The target is BolA from Gammaproteobacteria, a small protein annotated as a cell division protein. The site spans a helical face and the neighbouring β-strands, mixing charged side chains with hydrophobic ones.

Target sequence, possibly a single domain: METNQVETLLKDALSLDEIIVKANGSHYEVIAVGTCFDGLRRLKREQLIYGPLMDTIKDGTIHAVSIRAFTPDEWQKERKFILPQ

Starting design, a 92-residue minibinder: PPRLDLTVKVRREGDNVKAYVIDENGNEYTFILTPDEEDEDGNVYTTTVRDDDTGEILTLYVLIDSDGEAALFQIEIGDWAYVVPATLIDDN

A model of the two together, with the target as the first chain:
């Protein structure tokens, strides 16, 4: 599954300010930024992200997903350590 | 992030869930997870373990979908979460 397909799937399902998807074989890293995460416990944020991917995880296309979820305010503080400047 | 190649089977055990995890080196781990008190749907089970080598606290979850047919196994380490499929075996 291409990273663009994962990005589109998540953008269609969630109101995201930013999304970054990287693939390493069938392992995927997702970094998602959105106000939809405000006030949610960590598990709930993670469920919002992998929920749209559930069928793909179940059928074995995605073997594993690593997830980091940020509100825009949290992302302002963290993006310098995660993205190239 | 580090890759985790895990084979996970889970089964219901009373009110709890038992998870059988095999890592890429063939090491076997067994965990008992209890209902997550903050999950009102009754589909989330959790436990915490401490990694003896690093001292990090790992939060483990088993999530069983609303149909009761499929499961996910999740590990939270530091600021990231790792989600893999789990096979739900015998409900009795």
């Amino acid at each position: 599954m291409e990273t663009n397909q994962v990005e589109t799937l998540l953008k269609d399902a969630l109101s995201l300010d930013e999304i970054i998807v990287k693939a390493n074989g069938s392992h995927y890293e997702v970094i998602a930024v959105g106000t939809c995460f405000d006030g949610l416990r960590r598990l709930k944020r993670e469920q919002l992200i992998y929920g749209p991917l559930m069928d793909t995880i179940k059928d074995g296309t995605i073997h594993a997903v690593s997830i980091r979820a940020f509100t825009p305010d949290e992302w302002q503080k963290e993006r310098k350590f995660i993205l190239p400047q | 992030p580090p890759r985790l190649d895990l084979t996970v089977k889970v089964r219901r055990e009373g009110d709890n869930v038992k998870a059988y995890v095999i890592d890429e080196n063939g090491n076997e781990y067994t965990f008992i997870l209890t209902p997550d008190e903050e999950d009102e749907d009754g589909n989330v089970y959790t436990t915490t373990v401490r990694d003896d080598d690093t001292g990090e606290i790992l939060t483990l979850y088993v999530l069983i979908d609303s149909d009761g047919e499929a499961a996910l196994f999740q590990i939270e380490i530091g600021d990231w979460a790792y989600v893999v499929p789990a096979t739900l075996i015998d409900d009795n």

Every structure and binding verdict here came from computation, with no experiment behind it. Each mutant was made from the running best and compared with it.

## Mutant 1: positions 74 and 81

The binder's edits were Q to M at position 74 and A to P at position 81. Q74 had hydrogen-bonded to target E46, while A81 lay against E46 and paired backbones with target I67. Predicted affinity decreased. M74 touched target L43, E46 and Y50, and P81 made a backbone hydrogen bond to target S66, but the I67 pairing vanished. Proline lacks an amide hydrogen, so it probably suited this strand poorly.

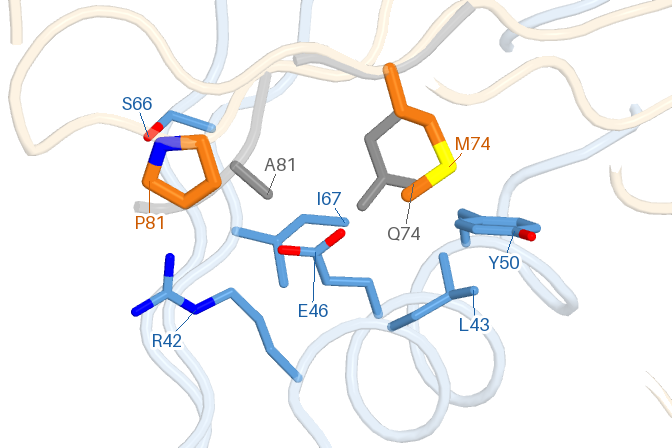
Edits at 74 and 81 near target E46, Y50 and I67, with old side chains gray, new ones orange and target residues blue. These views use one predicted model apiece and draw its polar contacts as dashes; the description keeps to bonds found in a majority of the models.

## Mutant 2: positions 20 and 65

This mutant carried Y to T at position 20, which had no steady target contact, and D to A at position 65, which had a salt bridge to target K58. The score was essentially unchanged. Neither new residue held onto the target, suggesting that the bridge was dispensable.

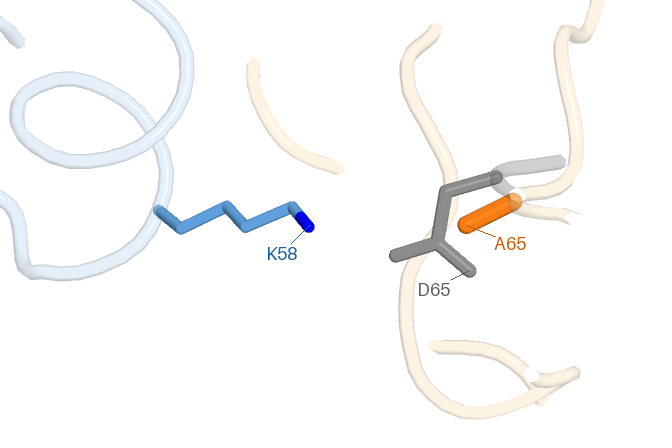
D to A at position 65 beside target K58.

## Mutant 3: positions 39 and 72

Next came D to N at position 39, which had grazed target R41, and L to I at position 72, which had rested on target Y50 and M54. Predicted affinity increased, and both edits entered the running best. N39 brushed target R41 and Q47, while I72 kept leucine's partners. Isoleucine's preference for strands may have helped, though the contacts offered no clear explanation.

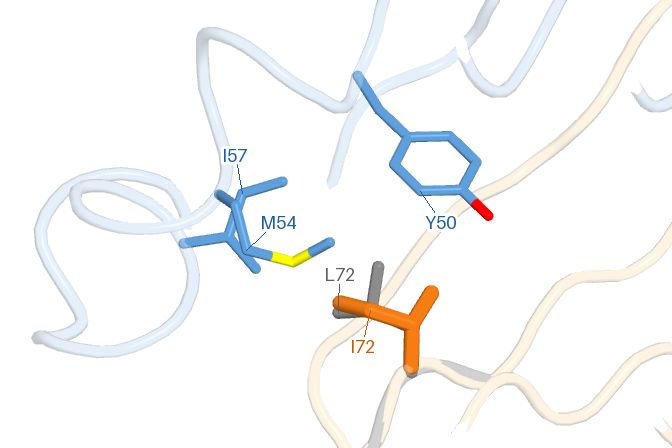
L to I at position 72 by target Y50, M54 and I57.

## Mutant 4: positions 65, 66 and 79

The edits were D to L at position 65, S to P at position 66 and D to G at position 79. D65 had bridged to target K58, S66 had no steady partner, and D79 had touched target R42 and R68. The mutant was superior by the score, and all three were carried forward.

L65 settled against target M54 and K58, binder D67 took over the salt bridge, and binder L63 reached target Y50. P66 made no steady contact, and G79 hydrogen-bonded through its backbone to target R68. Better hydrophobic coverage of the helix is a plausible reason, but no edit was isolated.

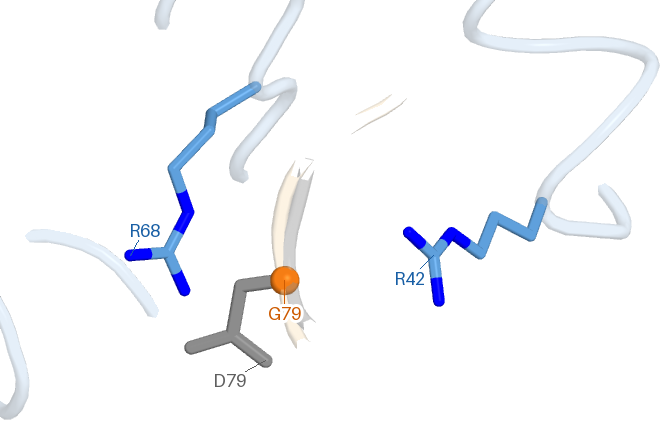
D to G at position 79 near target R42 and R68.

## Mutant 5: positions 67 and 72

D to P at position 67 replaced the partner of target K58, and I to S at position 72 replaced the side chain covering target Y50 and M54. Predicted affinity fell sharply. P67 had no steady contact, and S72 kept only Y50. A small polar residue probably left the hydrophobic patch underfilled, and proline may also have strained the loop.

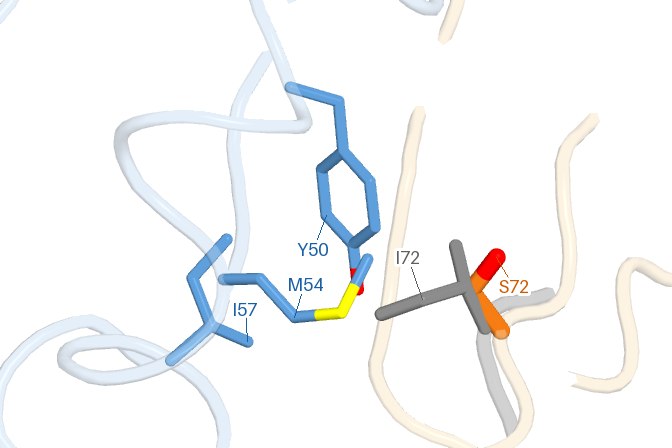
I to S at position 72 by target Y50, M54 and I57.

## Mutant 6: positions 5 and 74

Here the edits were D to S at position 5 and Q to V at position 74, whose old residues had hydrogen-bonded to target H27 and E46, respectively. Expected binding stayed about level. S5 only skimmed H27, and V74 only skimmed E46 and target Y50. Neither bond seemed essential, though a new one from binder Y61 to target R41 may have compensated.

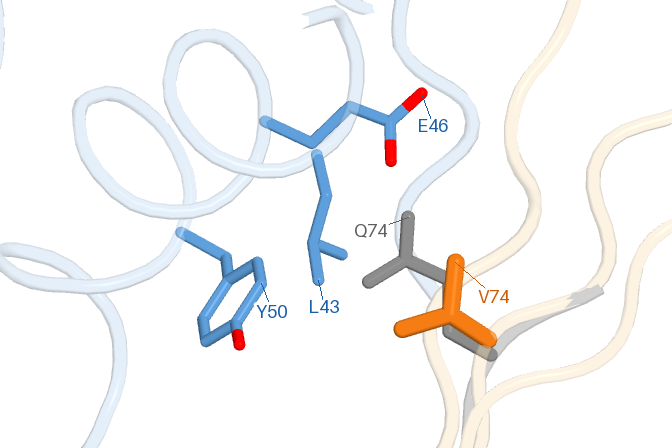
Q to V at position 74 among target L43, E46 and Y50.

## Mutant 7: positions 38, 61 and 80

This mutant combined E to Y at position 38, Y to D at position 61 and W to D at position 80. E38 had bridged to target R41, and Y61 had leaned on target L43. W80 had covered target E29, I31, S66, I67 and R68, with a backbone bond to R42.

The result was expected to be a much weaker binder. Y38 and D61 still touched their partners, but D80 offered only a salt bridge to target R68. One charge pair probably could not replace the broad indole ring.

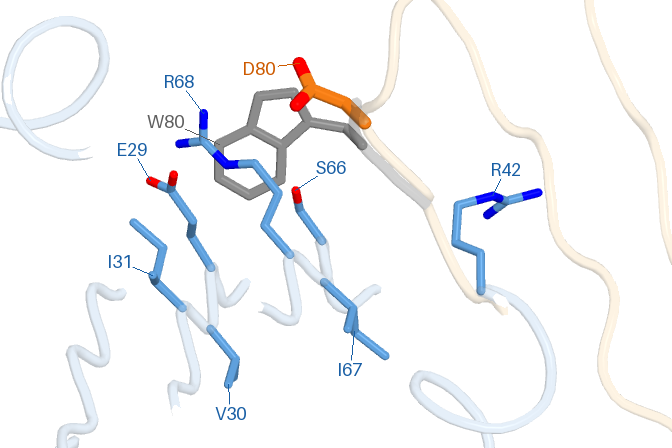
W to D at position 80 with target E29, I31, S66, I67 and R68.

## Mutant 8: positions 3 and 5

R to K at position 3 and D to N at position 5 altered two hydrogen-bond partners of target H27. Predicted affinity hardly moved. K3 still lay against H27, but both bonds disappeared, suggesting that these polar contacts contributed little.

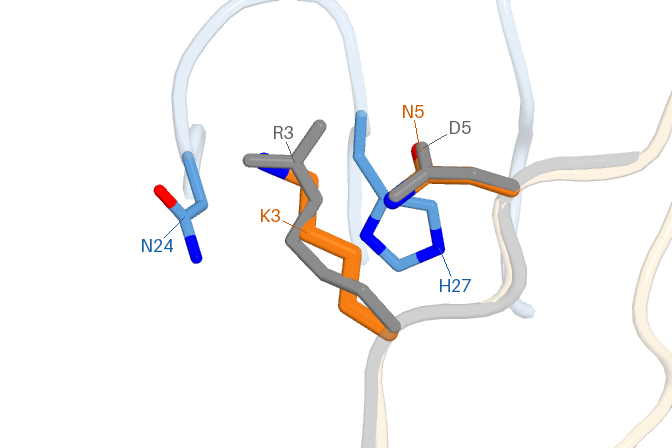
Edits at 3 and 5 near target N24 and H27.

## Mutant 9: positions 74 and 81

The edits were Q to N at position 74 and A to V at position 81. Both old residues had contacted target E46, and A81 had paired with target I67. By the score, the mutant was inferior. Those interactions survived and V81 reached target R42, but binder E76 lost its packing on E46 and binder G78 its backbone bond to R42. Valine may have crowded its neighbours.

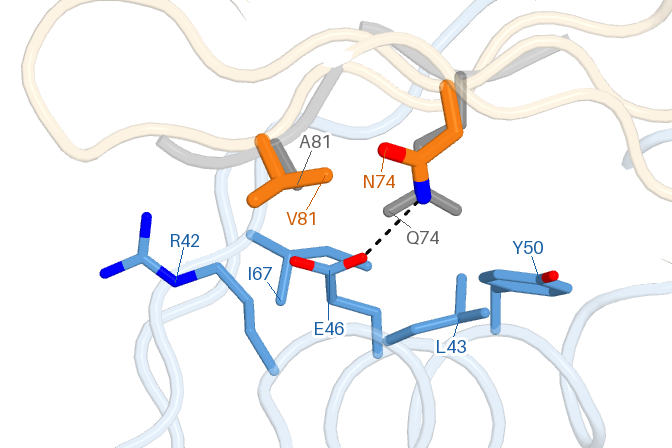
Edits at 74 and 81 near target R42, E46 and I67.

## Mutant 10: positions 61 and 76

Y to D at position 61 came with E to R at position 76. Y61 had touched target L43, and E76 had bridged to target R42 while sitting near the like-charged E46. The score showed no real change. D61 kept L43, and R76 bridged to E46 while sitting near R42. With opposite target charges side by side, either sign apparently found a partner.

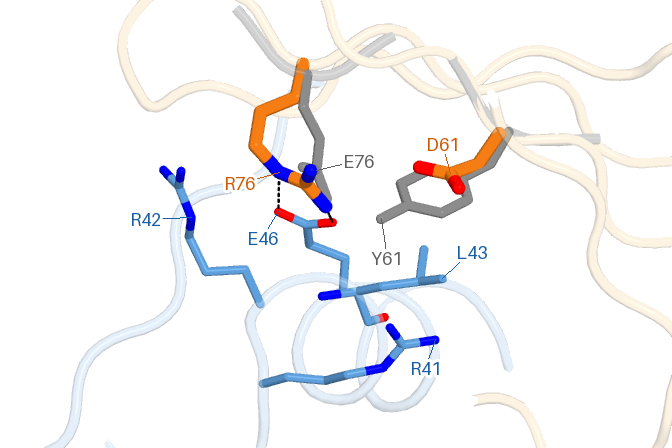
Edits at 61 and 76 with target R41, R42, L43 and E46.

## Mutant 11: positions 1 and 67

The binder received P to I at position 1, which had rested on target E29, and D to N at position 67, which had bridged to target K58. It was expected to be a weaker binder. I1 kept E29, whereas N67 had no steady contact. Losing the charge may have mattered, although the terminal edit could also have contributed.

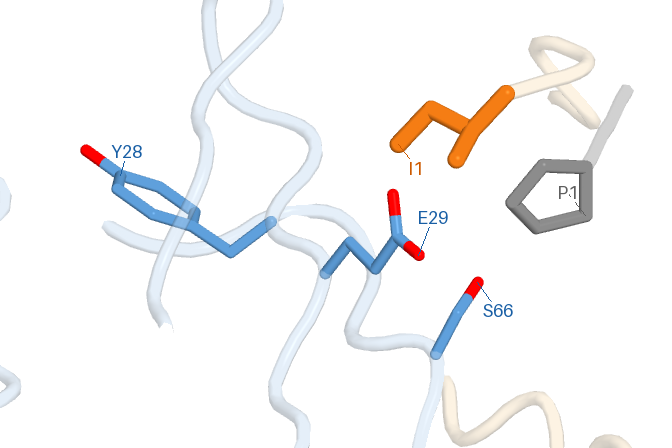
P to I at position 1 near target Y28, E29 and S66.

## Mutant 12: positions 76, 81 and 82

This mutant carried E to Q at position 76, A to I at position 81 and Y to W at position 82. E76 had engaged target R42 and E46, A81 had paired with target I67, and Y82 had lain on target S66. Predicted affinity decreased greatly.

The pose shifted: I81 paired with target V65, W82 moved to target A64, and Q76 scarcely reached its old partners. Extra bulk may have pushed the strand out of register, compounding the lost salt bridge.

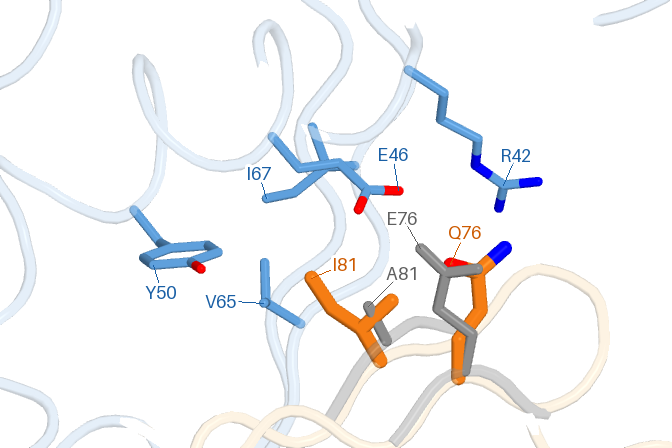
Edits at 76 and 81 near target R42, E46, V65 and I67, with the old binder overlaid on the new pose.

## Mutant 13: positions 61 and 76

Y to L at position 61 replaced the ring on target L43, and E to L at position 76 replaced the acid between target R42 and E46. This design was far inferior by the score. Neither leucine made steady contact. Since mutant 10 had tolerated changes at both positions, a nonpolar residue facing the charged pair was a likely problem.

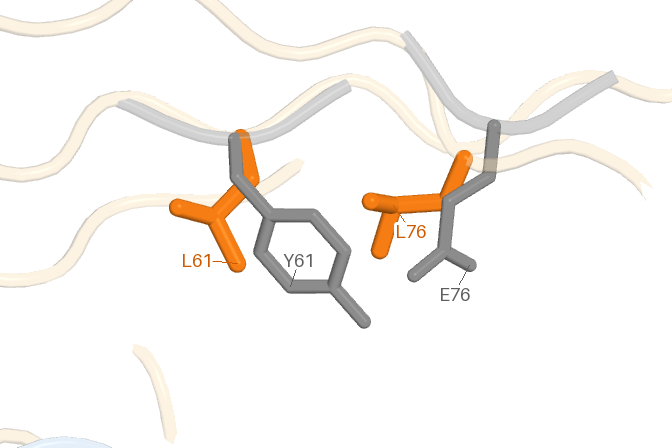
Leucine edits at 61 and 76, with the old binder overlaid on the new pose and no target residue near enough to draw.

## Mutant 14: positions 38 and 65

The edits were E to K at position 38, which had bridged to target R41, and L to I at position 65, which had covered target M54 and K58. Predicted affinity held roughly steady. Both kept their packing, but the R41 bridge vanished, as did binder D67's bridge to K58. That lost K58 bridge alone therefore seemed an incomplete explanation for mutant 11.

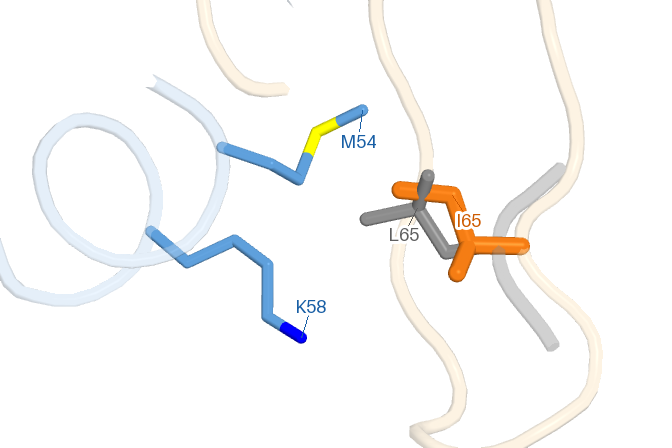
L to I at position 65 against target M54 and K58.

## Mutant 15: positions 72 and 79

I to W at position 72 was paired with G to Y at position 79. I72 had covered target Y50 and M54, and G79's backbone had bonded to target R68. A far weaker binder was expected. W72 lay on target M54 and K58, leaving Y50, which binder L63 also lost. Y79 only grazed the target. Either ring may have been too large for its space.

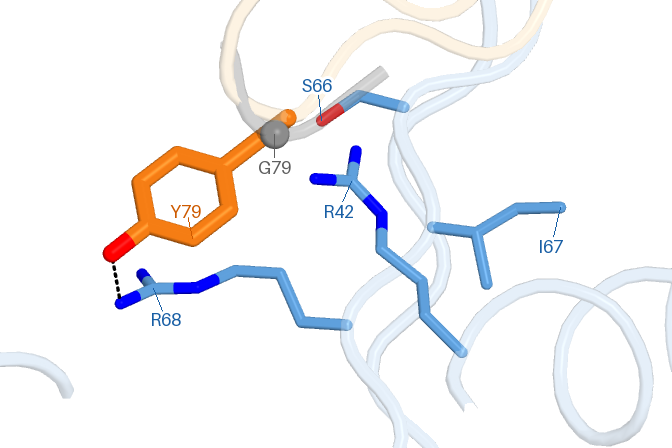
G to Y at position 79 near target R42, I67 and R68, with the old binder overlaid on the new pose.

## Mutant 16: positions 61 and 74

Next were Y to Q at position 61, which had touched target L43, and Q to E at position 74, which had hydrogen-bonded to target E46. Predicted affinity went down. Q61 kept L43, but E74 placed a negative charge against E46, and binder E76 lost packing on target R42 and E46. Repulsion among the clustered acids was the likely cause.

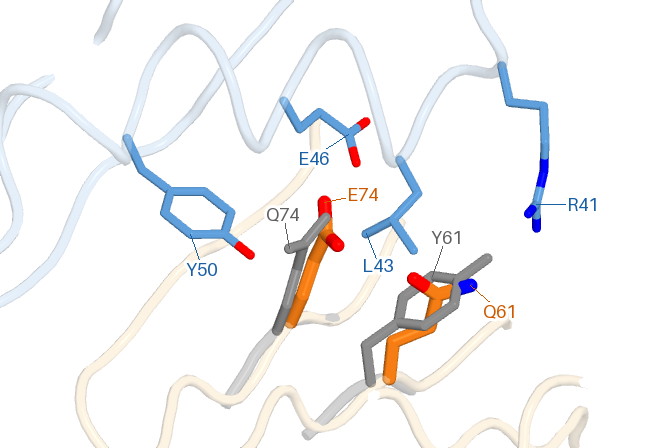
Edits at 61 and 74 with target R41, L43, E46 and Y50.

## Mutant 17: positions 70 and 82

The edits were A to S at position 70, which had brushed target K58, and Y to H at position 82, which had rested on target S66. The mutant was expected to be a stronger binder and became the running best. S70 still only brushed K58, while H82 hydrogen-bonded to S66. The smaller polar ring may have suited that hydroxyl better, though the edits were never separated.

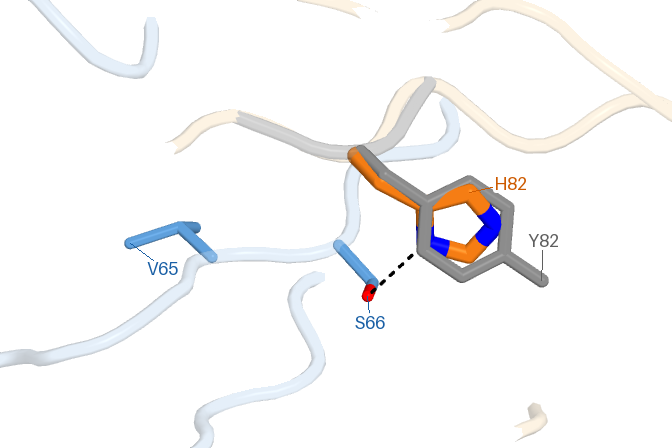
Y to H at position 82 beside target V65 and S66.

## Mutant 18: positions 83 and 85

V to A at position 83 came with P to R at position 85. V83 had touched target Y50 and paired with target V65, and P85 had lain on target I57. The pair was inferior by the score. Those contacts persisted, and R85 also reached target K58. Alanine probably covered Y50 less fully, and arginine put a positive charge near lysine.

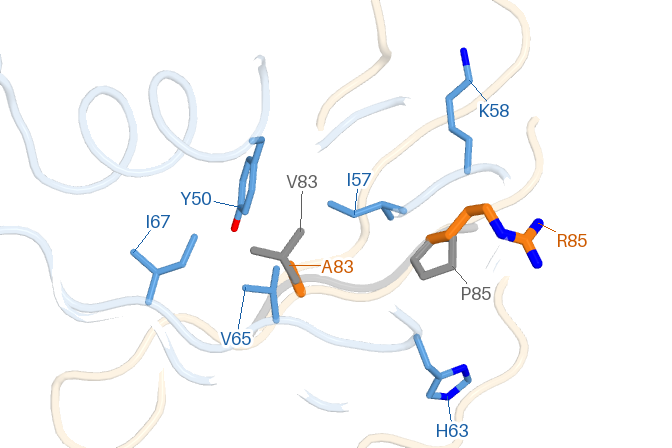
Edits at 83 and 85 near target Y50, I57, K58 and V65.

## What the target wants

The overall best was mutant 17, which included the edits of mutants 3 and 4. It was far superior to the start by the score, with a confidently predicted interface.

Final sequence: PPRLDLTVKVRREGDNVKAYVIDENGNEYTFILTPDEENEDGNVYTTTVRDDDTGEILTLYVLILPDGESAIFQIEIGGWAHVVPATLIDDN

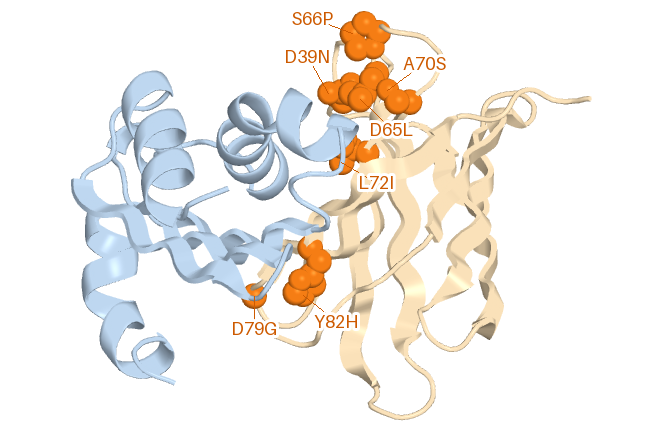
The final complex, with the target pale blue, the binder pale orange and side chains changed from the start as orange spheres.

The predictions favor a binder strand paired with target V65 and I67, carrying broad W80, small A81, hydrogen-bonding H82 and hydrophobic V83. On the helix, they favor medium aliphatic side chains at binder positions 63, 65 and 72 to cover target Y50 and M54. Binder position 76 appeared to need a charge of either sign beside target R42 and E46. Glycine at 79 and aspartate at 67 seemed worth keeping, whereas the side-chain bonds from binder positions 3, 5 and 38 looked expendable.

Although edits always came in groups, the predictions argue against proline or added bulk at binder position 81, a tiny polar or very large residue at 72, a large ring at 79, loss of the tryptophan at 80, and an acid at 74 facing target E46.